# A nanobody interface on a bacterial PqqD family protein

A phenylalanine projects from a β-strand in the middle of the site examined here, flanked by a second phenylalanine and a short, proline-containing loop. The target was a bacterial PqqD family protein, and the binder was a nanobody.

Target sequence: MNRLHQLAINDEGFVFDPTTGESFTTNPTGLTILQGLRAQKSPSQIVEDLCADFEVQPEDAERDINDFIDVLRTHKLI

Starting nanobody: QVQLVESGGGLVQAGGSLRLSCAASGSTISDYNIGWYRQAPGKQRELVAAISKDGNTFYADSVKGRFTLSRDNAKNTVYLQMNSLKPEDTAVYYCNVYGSGPYWGQGTQVTVSS

Predicted structure:
């Protein structure tokens, strides 16, 4: 079960998990990916958001999304 | 093992201020992430604010701009400064430290009258 809605996230990329007490930080692109996943956006919508707000190519955005999902899976957030 | 004691609650009129304290013993509080939670009657306990061991902070939208966390390592204490209090802030407030187990004490009652 996806736990992303339970995370406490500030505008600067600080992420706190009140269930475990663990925290991490992410950069602005990671914050965009995380909030897009919390809003249940499709991967293609998140790619569009990344390309619109940052100087990235779609294929780089797709790789960044997949890498971030792997990080979330490692933390058992998804 | 960390022991935590909440204090500083009370009755206050809307618009007023209170400072809650979370005093620790048995370990150094700066080694932990600290969360302040509140629970109003009939509602689930909710996270209000958190401060990481690295000094990063989180505030719930309902309190952002009105509540401020700070840490005093010399006193081994975390403070929650609550300004511009509203009746909806009425709740029992608890602090919690992760990494030594979830300890929920009696908390400290905050009552905001209109």

Structures and outcomes were computed rather than measured, with the effect of each change judged from the predicted interface. Residues are numbered sequentially along each chain, not by an antibody scheme.

In the starting model, the central phenylalanine, target Phe16, lay against binder Asn33, Leu47 and Ala50. To one side, the nanobody's CDR2 covered target Phe14 and the strand from Ala8 to Asn10. To the other, CDR3 met the target loop from Pro18 to Thr20. Each variant was made from the best design so far, called the parent, and compared with it.

## The Phe14 surface and the tyrosine of CDR3

N56Q, in CDR2, was predicted to be harmful. Binder Asn56 had rested on target Phe14, whereas the variant could not be placed reliably on the target. Glutamine keeps the amide but adds a methylene, so its reach or flexibility may have been unsuitable.

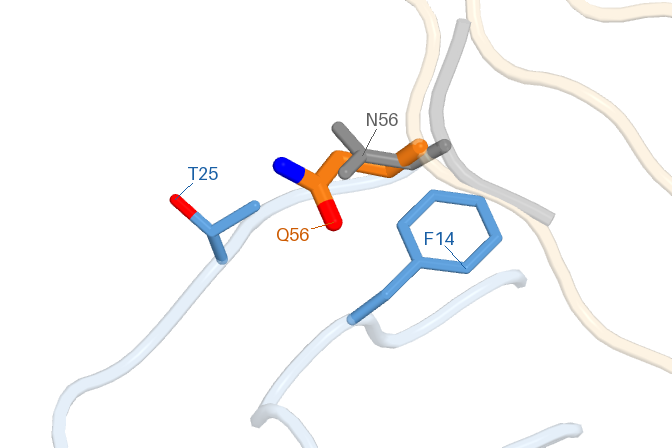
N56Q beside target Phe14 and Thr25, with the old side chain in gray, the new one in orange and target residues in blue. Only one of the repeated predictions is pictured each time, with dashes for its possible hydrogen bonds; some don't hold up in repeat predictions, and the text doesn't count them.

With N56V and Y98L together, the modelled interface deteriorated. Binder Tyr98 had lain across target Pro18, Thr20 and Gly21, on the opposite side of the site from binder Asn56. Both positions lost their polar groups, and no dependable pose remained to show which loss mattered.

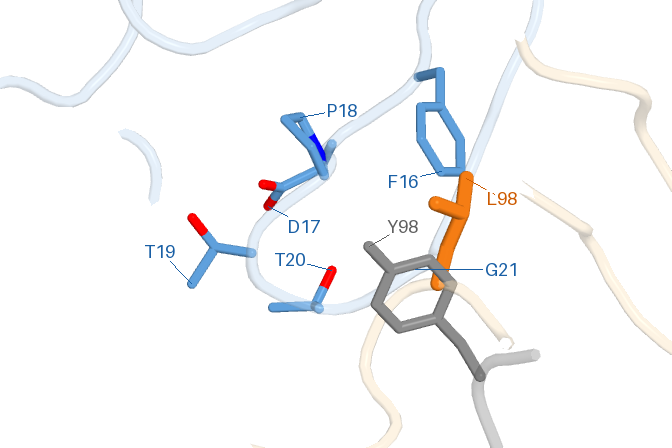
Y98L near target Pro18, Thr20 and Gly21, with the variant superimposed on the parent's pose.

Pairing F58M with Y98D was also predicted to be harmful. Binder Phe58 had covered target Ala8, Ile9 and Phe14, a largely nonpolar patch suited to a flat ring. The variant gave up aromatic surface at both ends of the interface, and its placement became uncertain.

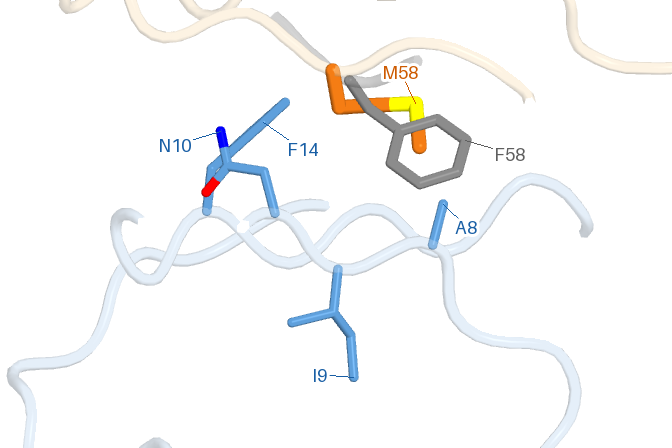
F58M among target Ala8, Ile9, Asn10 and Phe14.

S52Y and Y98I made the modelled interface worse. The small binder Ser52 had sat against target Phe14, where a tyrosine may have found too little room. Without a credible pose, that possibility could not be separated from the effect of isoleucine at the target loop.

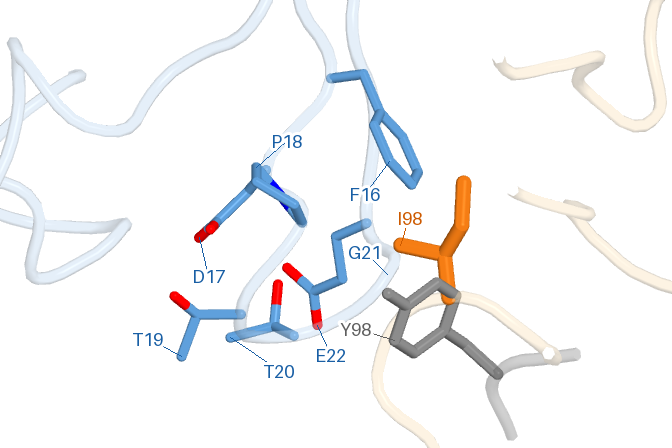
Y98I overlaid on the parent's pose, alongside target Phe16 to Glu22.

S52N alone was predicted to do harm. The serine's contact with target Phe14 gave way to a poorly defined complex. Since asparagine is also polar and only modestly larger, the result suggested limited space at this position.

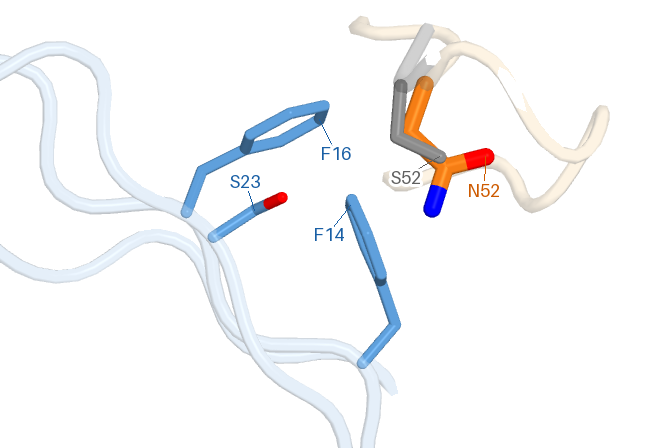
S52N with target Phe14, Phe16 and Ser23.

When T57I accompanied F58M, the modelled interface deteriorated. Binder Thr57 had hydrogen-bonded to target Asn10 through its backbone, which isoleucine could in principle also do. Loss of the neighbouring ring was therefore a plausible cause, but neither change was isolated and the new contacts were unresolved.

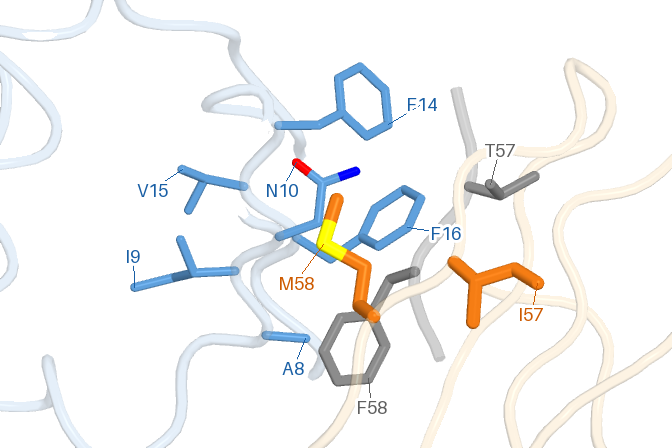
F58M and T57I opposite target Ala8 to Asn10 and Phe14 to Phe16.

The combination of A50Y and Y98F was predicted to be harmful. Binder Ala50 had met target Phe16 with only a methyl group, so a tyrosine might have crowded that ring. Position 98 lost its hydroxyl at the same time, and the variant had no trustworthy placement. The starting design remained the parent.

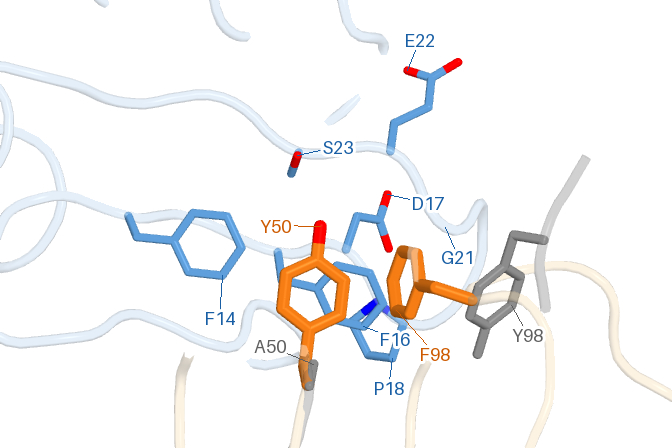
Y98F and A50Y near target Phe14, Phe16 and Pro18, with the variant aligned to the parent's pose.

## CDR3 and the target loop

G99D and S100D were together predicted to be helpful, and both were carried forward. Neither binder position touched the target consistently before or after, so direct contacts did not explain the gain. Replacing a flexible glycine and adding negative charge may have altered the conformations available to CDR3.

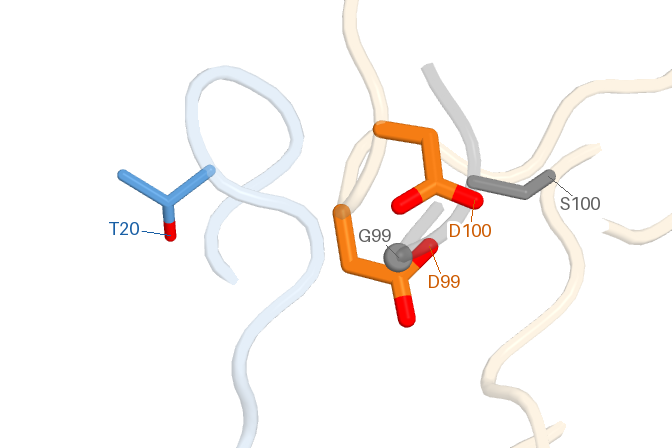
G99D and S100D in the vicinity of target Thr20.

On this new parent, Y98Q improved the modelled interface and was kept. The tyrosine had by then been lying against target Thr19, Thr20 and Gly21, while glutamine touched only Thr20. Its neighbours, however, became engaged: binder Asp99 formed a backbone-to-backbone hydrogen bond with target Pro18, and binder Asp100 did the same with target Thr19, against which it also packed. A slimmer polar side chain probably allowed the two main chains to approach each other.

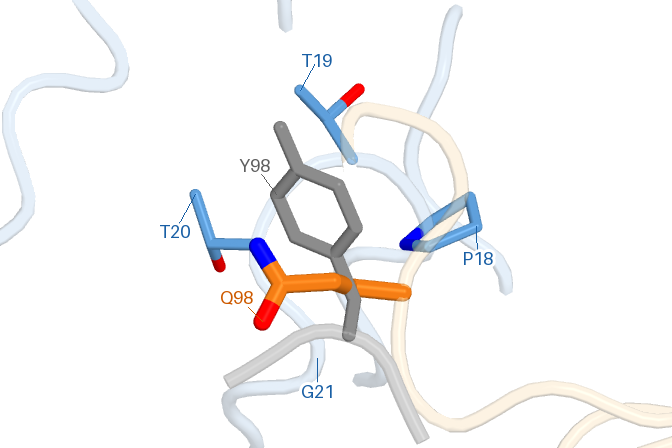
Y98Q beside target Pro18, Thr19, Thr20 and Gly21.

## The Ala8 to Asn10 strand

F58W was predicted to be harmless but brought no advantage, and the parent was retained. Tryptophan preserved the contacts with target Ala8, Ile9 and Phe14, reached Asn10 and hydrogen-bonded to the backbone of Ile9. The indole offers a donor that phenylalanine lacks, yet the added contacts did not amount to a better design.

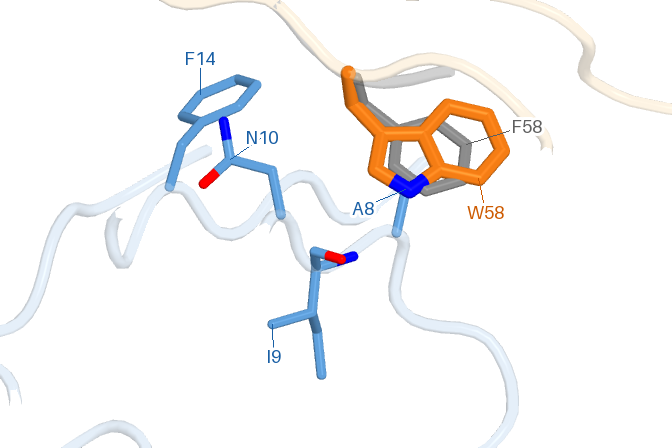
F58W against target Ala8, Ile9, Asn10 and Phe14.

A variant carrying T57M, F58I and D99L had a poorer modelled interface. Binder Met57 kept the backbone bond to target Asn10, and Ile58 still covered the strand and Phe14. The larger rearrangement was at the target loop, where binder Leu99 lay against Pro18, Thr19 and Thr20 but lacked the aspartate's backbone bond. Binder Tyr37 gained a hydrogen bond to the Pro18 backbone, while Asp100 lost its bond to target Thr19, Gln98 left target Thr20 and Asn33 left target Phe16. The new contacts apparently did not compensate, although no single change could be blamed.

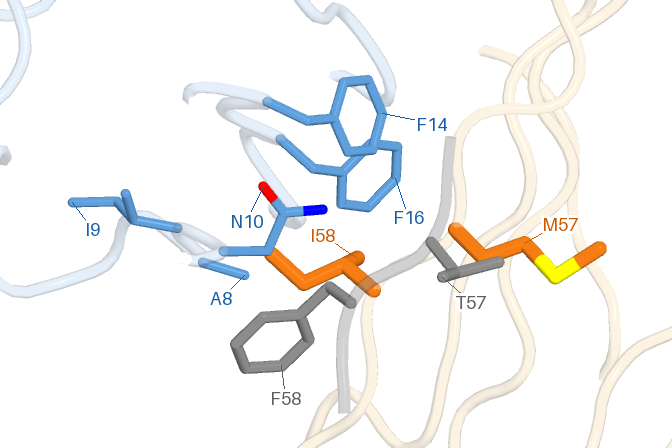
F58I and T57M with target Ala8 to Asn10, Phe14 and Phe16.

With I34V, F58W and Q98R, the modelled interface improved, and this variant became the parent. Binder Trp58 again reached target Asn10 and bonded to the Ile9 backbone, and Arg98 took over the glutamine's contact with target Thr20. Position 34, in CDR1, had no persistent target contact as either residue. Because F58W alone had been neutral, the gain presumably involved one or both of the other changes, but the contacts did not reveal how.

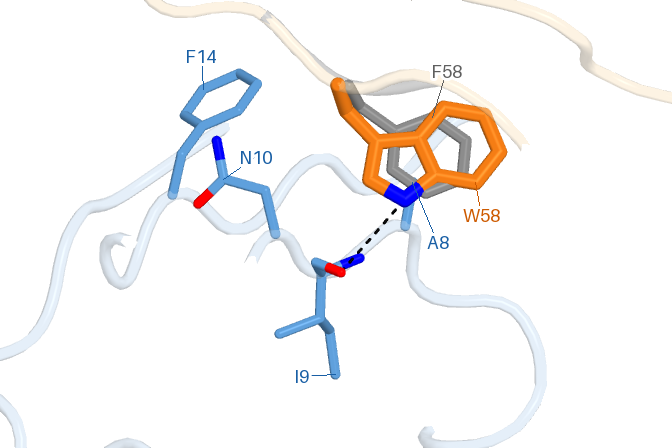
F58W facing target Ala8 to Asn10 and Phe14.

## The two flanks, at Phe14 and Thr20

S52N combined with R98L was predicted to be very harmful. Binder Ser52 and Arg98 had touched target Phe14 and Thr20, respectively, and the variant could no longer be positioned with confidence. S52N had already been unfavourable alone, so the leucine's share was uncertain.

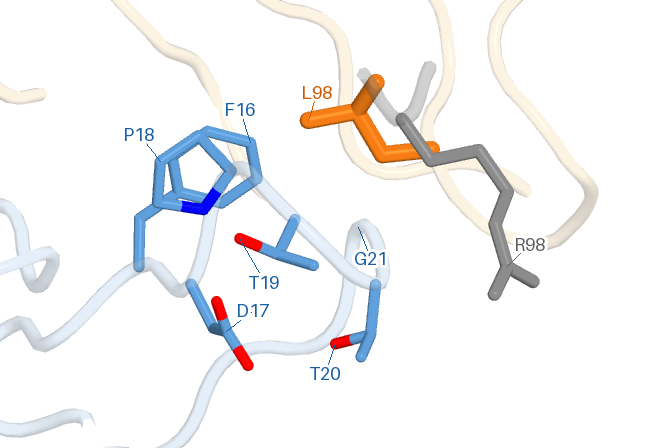
R98L along target Phe16 to Gly21, with the variant superimposed on the parent's pose.

N56Y left the modelled interface about as good as before and was not adopted. Tyrosine maintained the contact with target Phe14 and extended to Thr25. Size alone was thus unlikely to explain the earlier glutamine result; a rigid ring may suit Phe14 better than a flexible amide, though the parents differed.

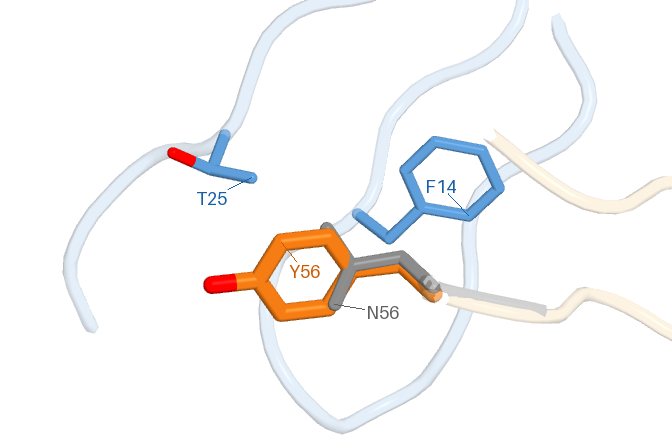
N56Y next to target Phe14 and Thr25.

After R98N, the modelled interface deteriorated. Asparagine still touched target Thr20, as arginine had, so the contacts gave no clear reason. Glutamine and arginine both carry their polar groups on longer stems, which may fit better along the threonine.

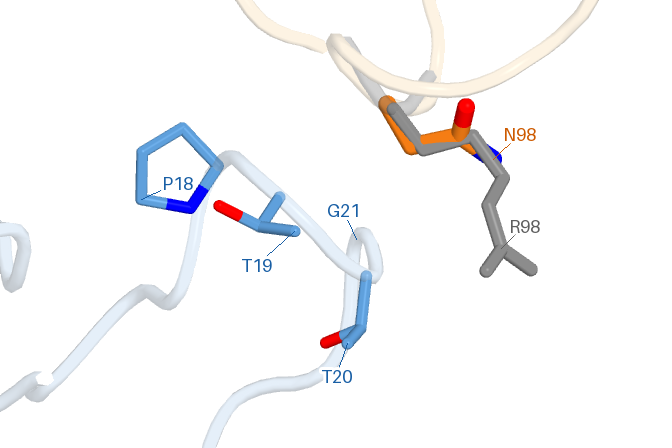
R98N beside target Pro18 to Gly21.

Together, S52T, R98I and D100S were predicted to be severely harmful. They placed β-branched side chains at the positions facing target Phe14 and Thr20, and replaced the aspartate that had bonded to Thr19. No reliable pose emerged, and the damage could not be apportioned.

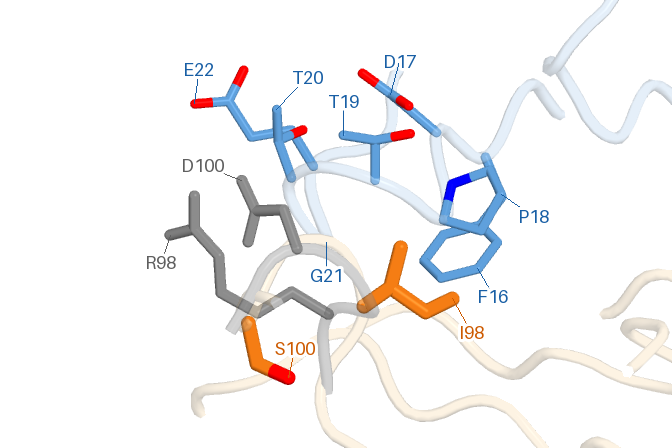
R98I and D100S overlaid on the parent's pose, near target Phe16 to Glu22.

S52E with T57S caused the modelled interface to deteriorate sharply. Binder Glu52 still met target Phe14, and Ser57 retained the backbone bond to target Asn10. Elsewhere, binder Asn56 gained a hydrogen bond to Asn10, and Tyr37 lost its packing against target Pro18. These modest shifts hardly accounted for so large a decline. A longer, charged side chain beside an aromatic ring may have been costly, but its effect was not isolated.

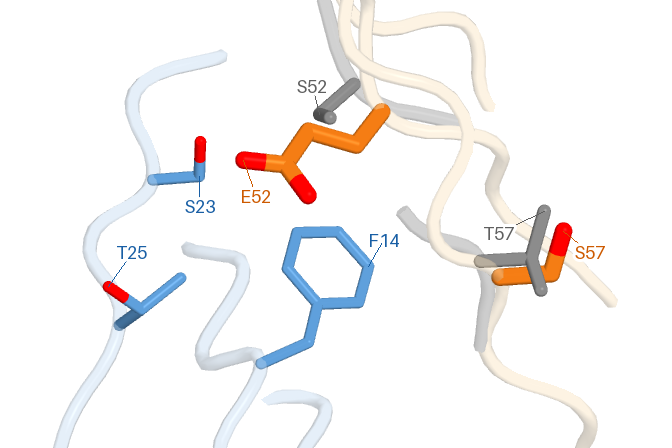
S52E and T57S with target Phe14, Ser23 and Thr25.

The set of A50T, S52D and D100L was predicted to do great harm. The small binder residues against target Phe16 and Phe14 both became larger and more polar, while the partner of target Thr19 became hydrophobic. Any of these could have contributed, and the complex was too uncertain to interpret further.

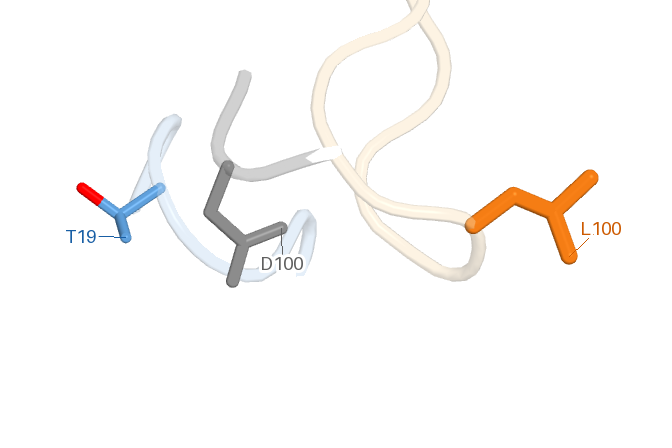
D100L near target Thr19, with the variant aligned to the parent's pose.

With D100H alone, the modelled interface deteriorated greatly. Histidine remained against target Thr19, but the backbone-to-backbone hydrogen bond disappeared. A main-chain bond can depend on the side chain attached, and the size or charge of aspartate probably helped to hold CDR3 in a suitable shape.

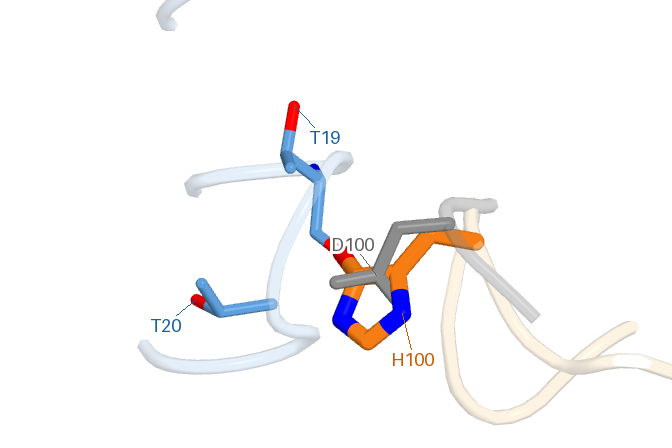
D100H beside target Thr19 and Thr20.

## The interface as a whole

The best design carried I34V, F58W, Y98R, G99D and S100D relative to the start. Its modelled interface was far better than the original and was predicted with confidence.

Final nanobody: QVQLVESGGGLVQAGGSLRLSCAASGSTISDYNVGWYRQAPGKQRELVAAISKDGNTWYADSVKGRFTLSRDNAKNTVYLQMNSLKPEDTAVYYCNVRDDGPYWGQGTQVTVSS

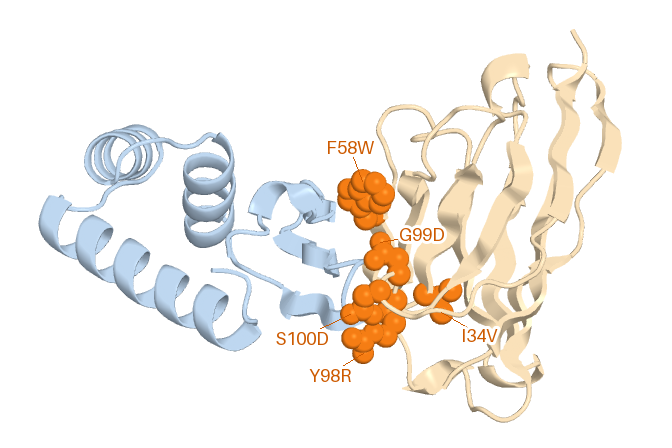
The final complex, with the target in pale blue, the binder in pale orange and the side chains that differ from the start as orange spheres.

The predictions favoured a binder that enclosed the two target phenylalanines and paired its backbone with the adjacent loop. Binder Asn33, Leu47 and Ala50 surrounded target Phe16, with Asn33 also hydrogen-bonding to target Gly21 and Ser23, while binder Tyr37 and Leu47 supported target Pro18. Around target Phe14, the preferred binder residues were serine at 52, asparagine or tyrosine at 56, and phenylalanine or tryptophan at 58, with the Thr57 backbone bonded to target Asn10. At the loop, the models favoured a long polar side chain at 98, glutamine or arginine, followed by aspartates at 99 and 100 whose backbones bonded to target Pro18 and Thr19.

The clearest changes to avoid were those predicted to be harmful alone: asparagine at 52 or 98, glutamine at 56 and histidine at 100. Every variant that enlarged Ser52 fared worse. Larger residues at 50, nonaromatic residues at 58 and aliphatic residues at 98 to 100 were also disfavoured, although only ever in combination with other changes.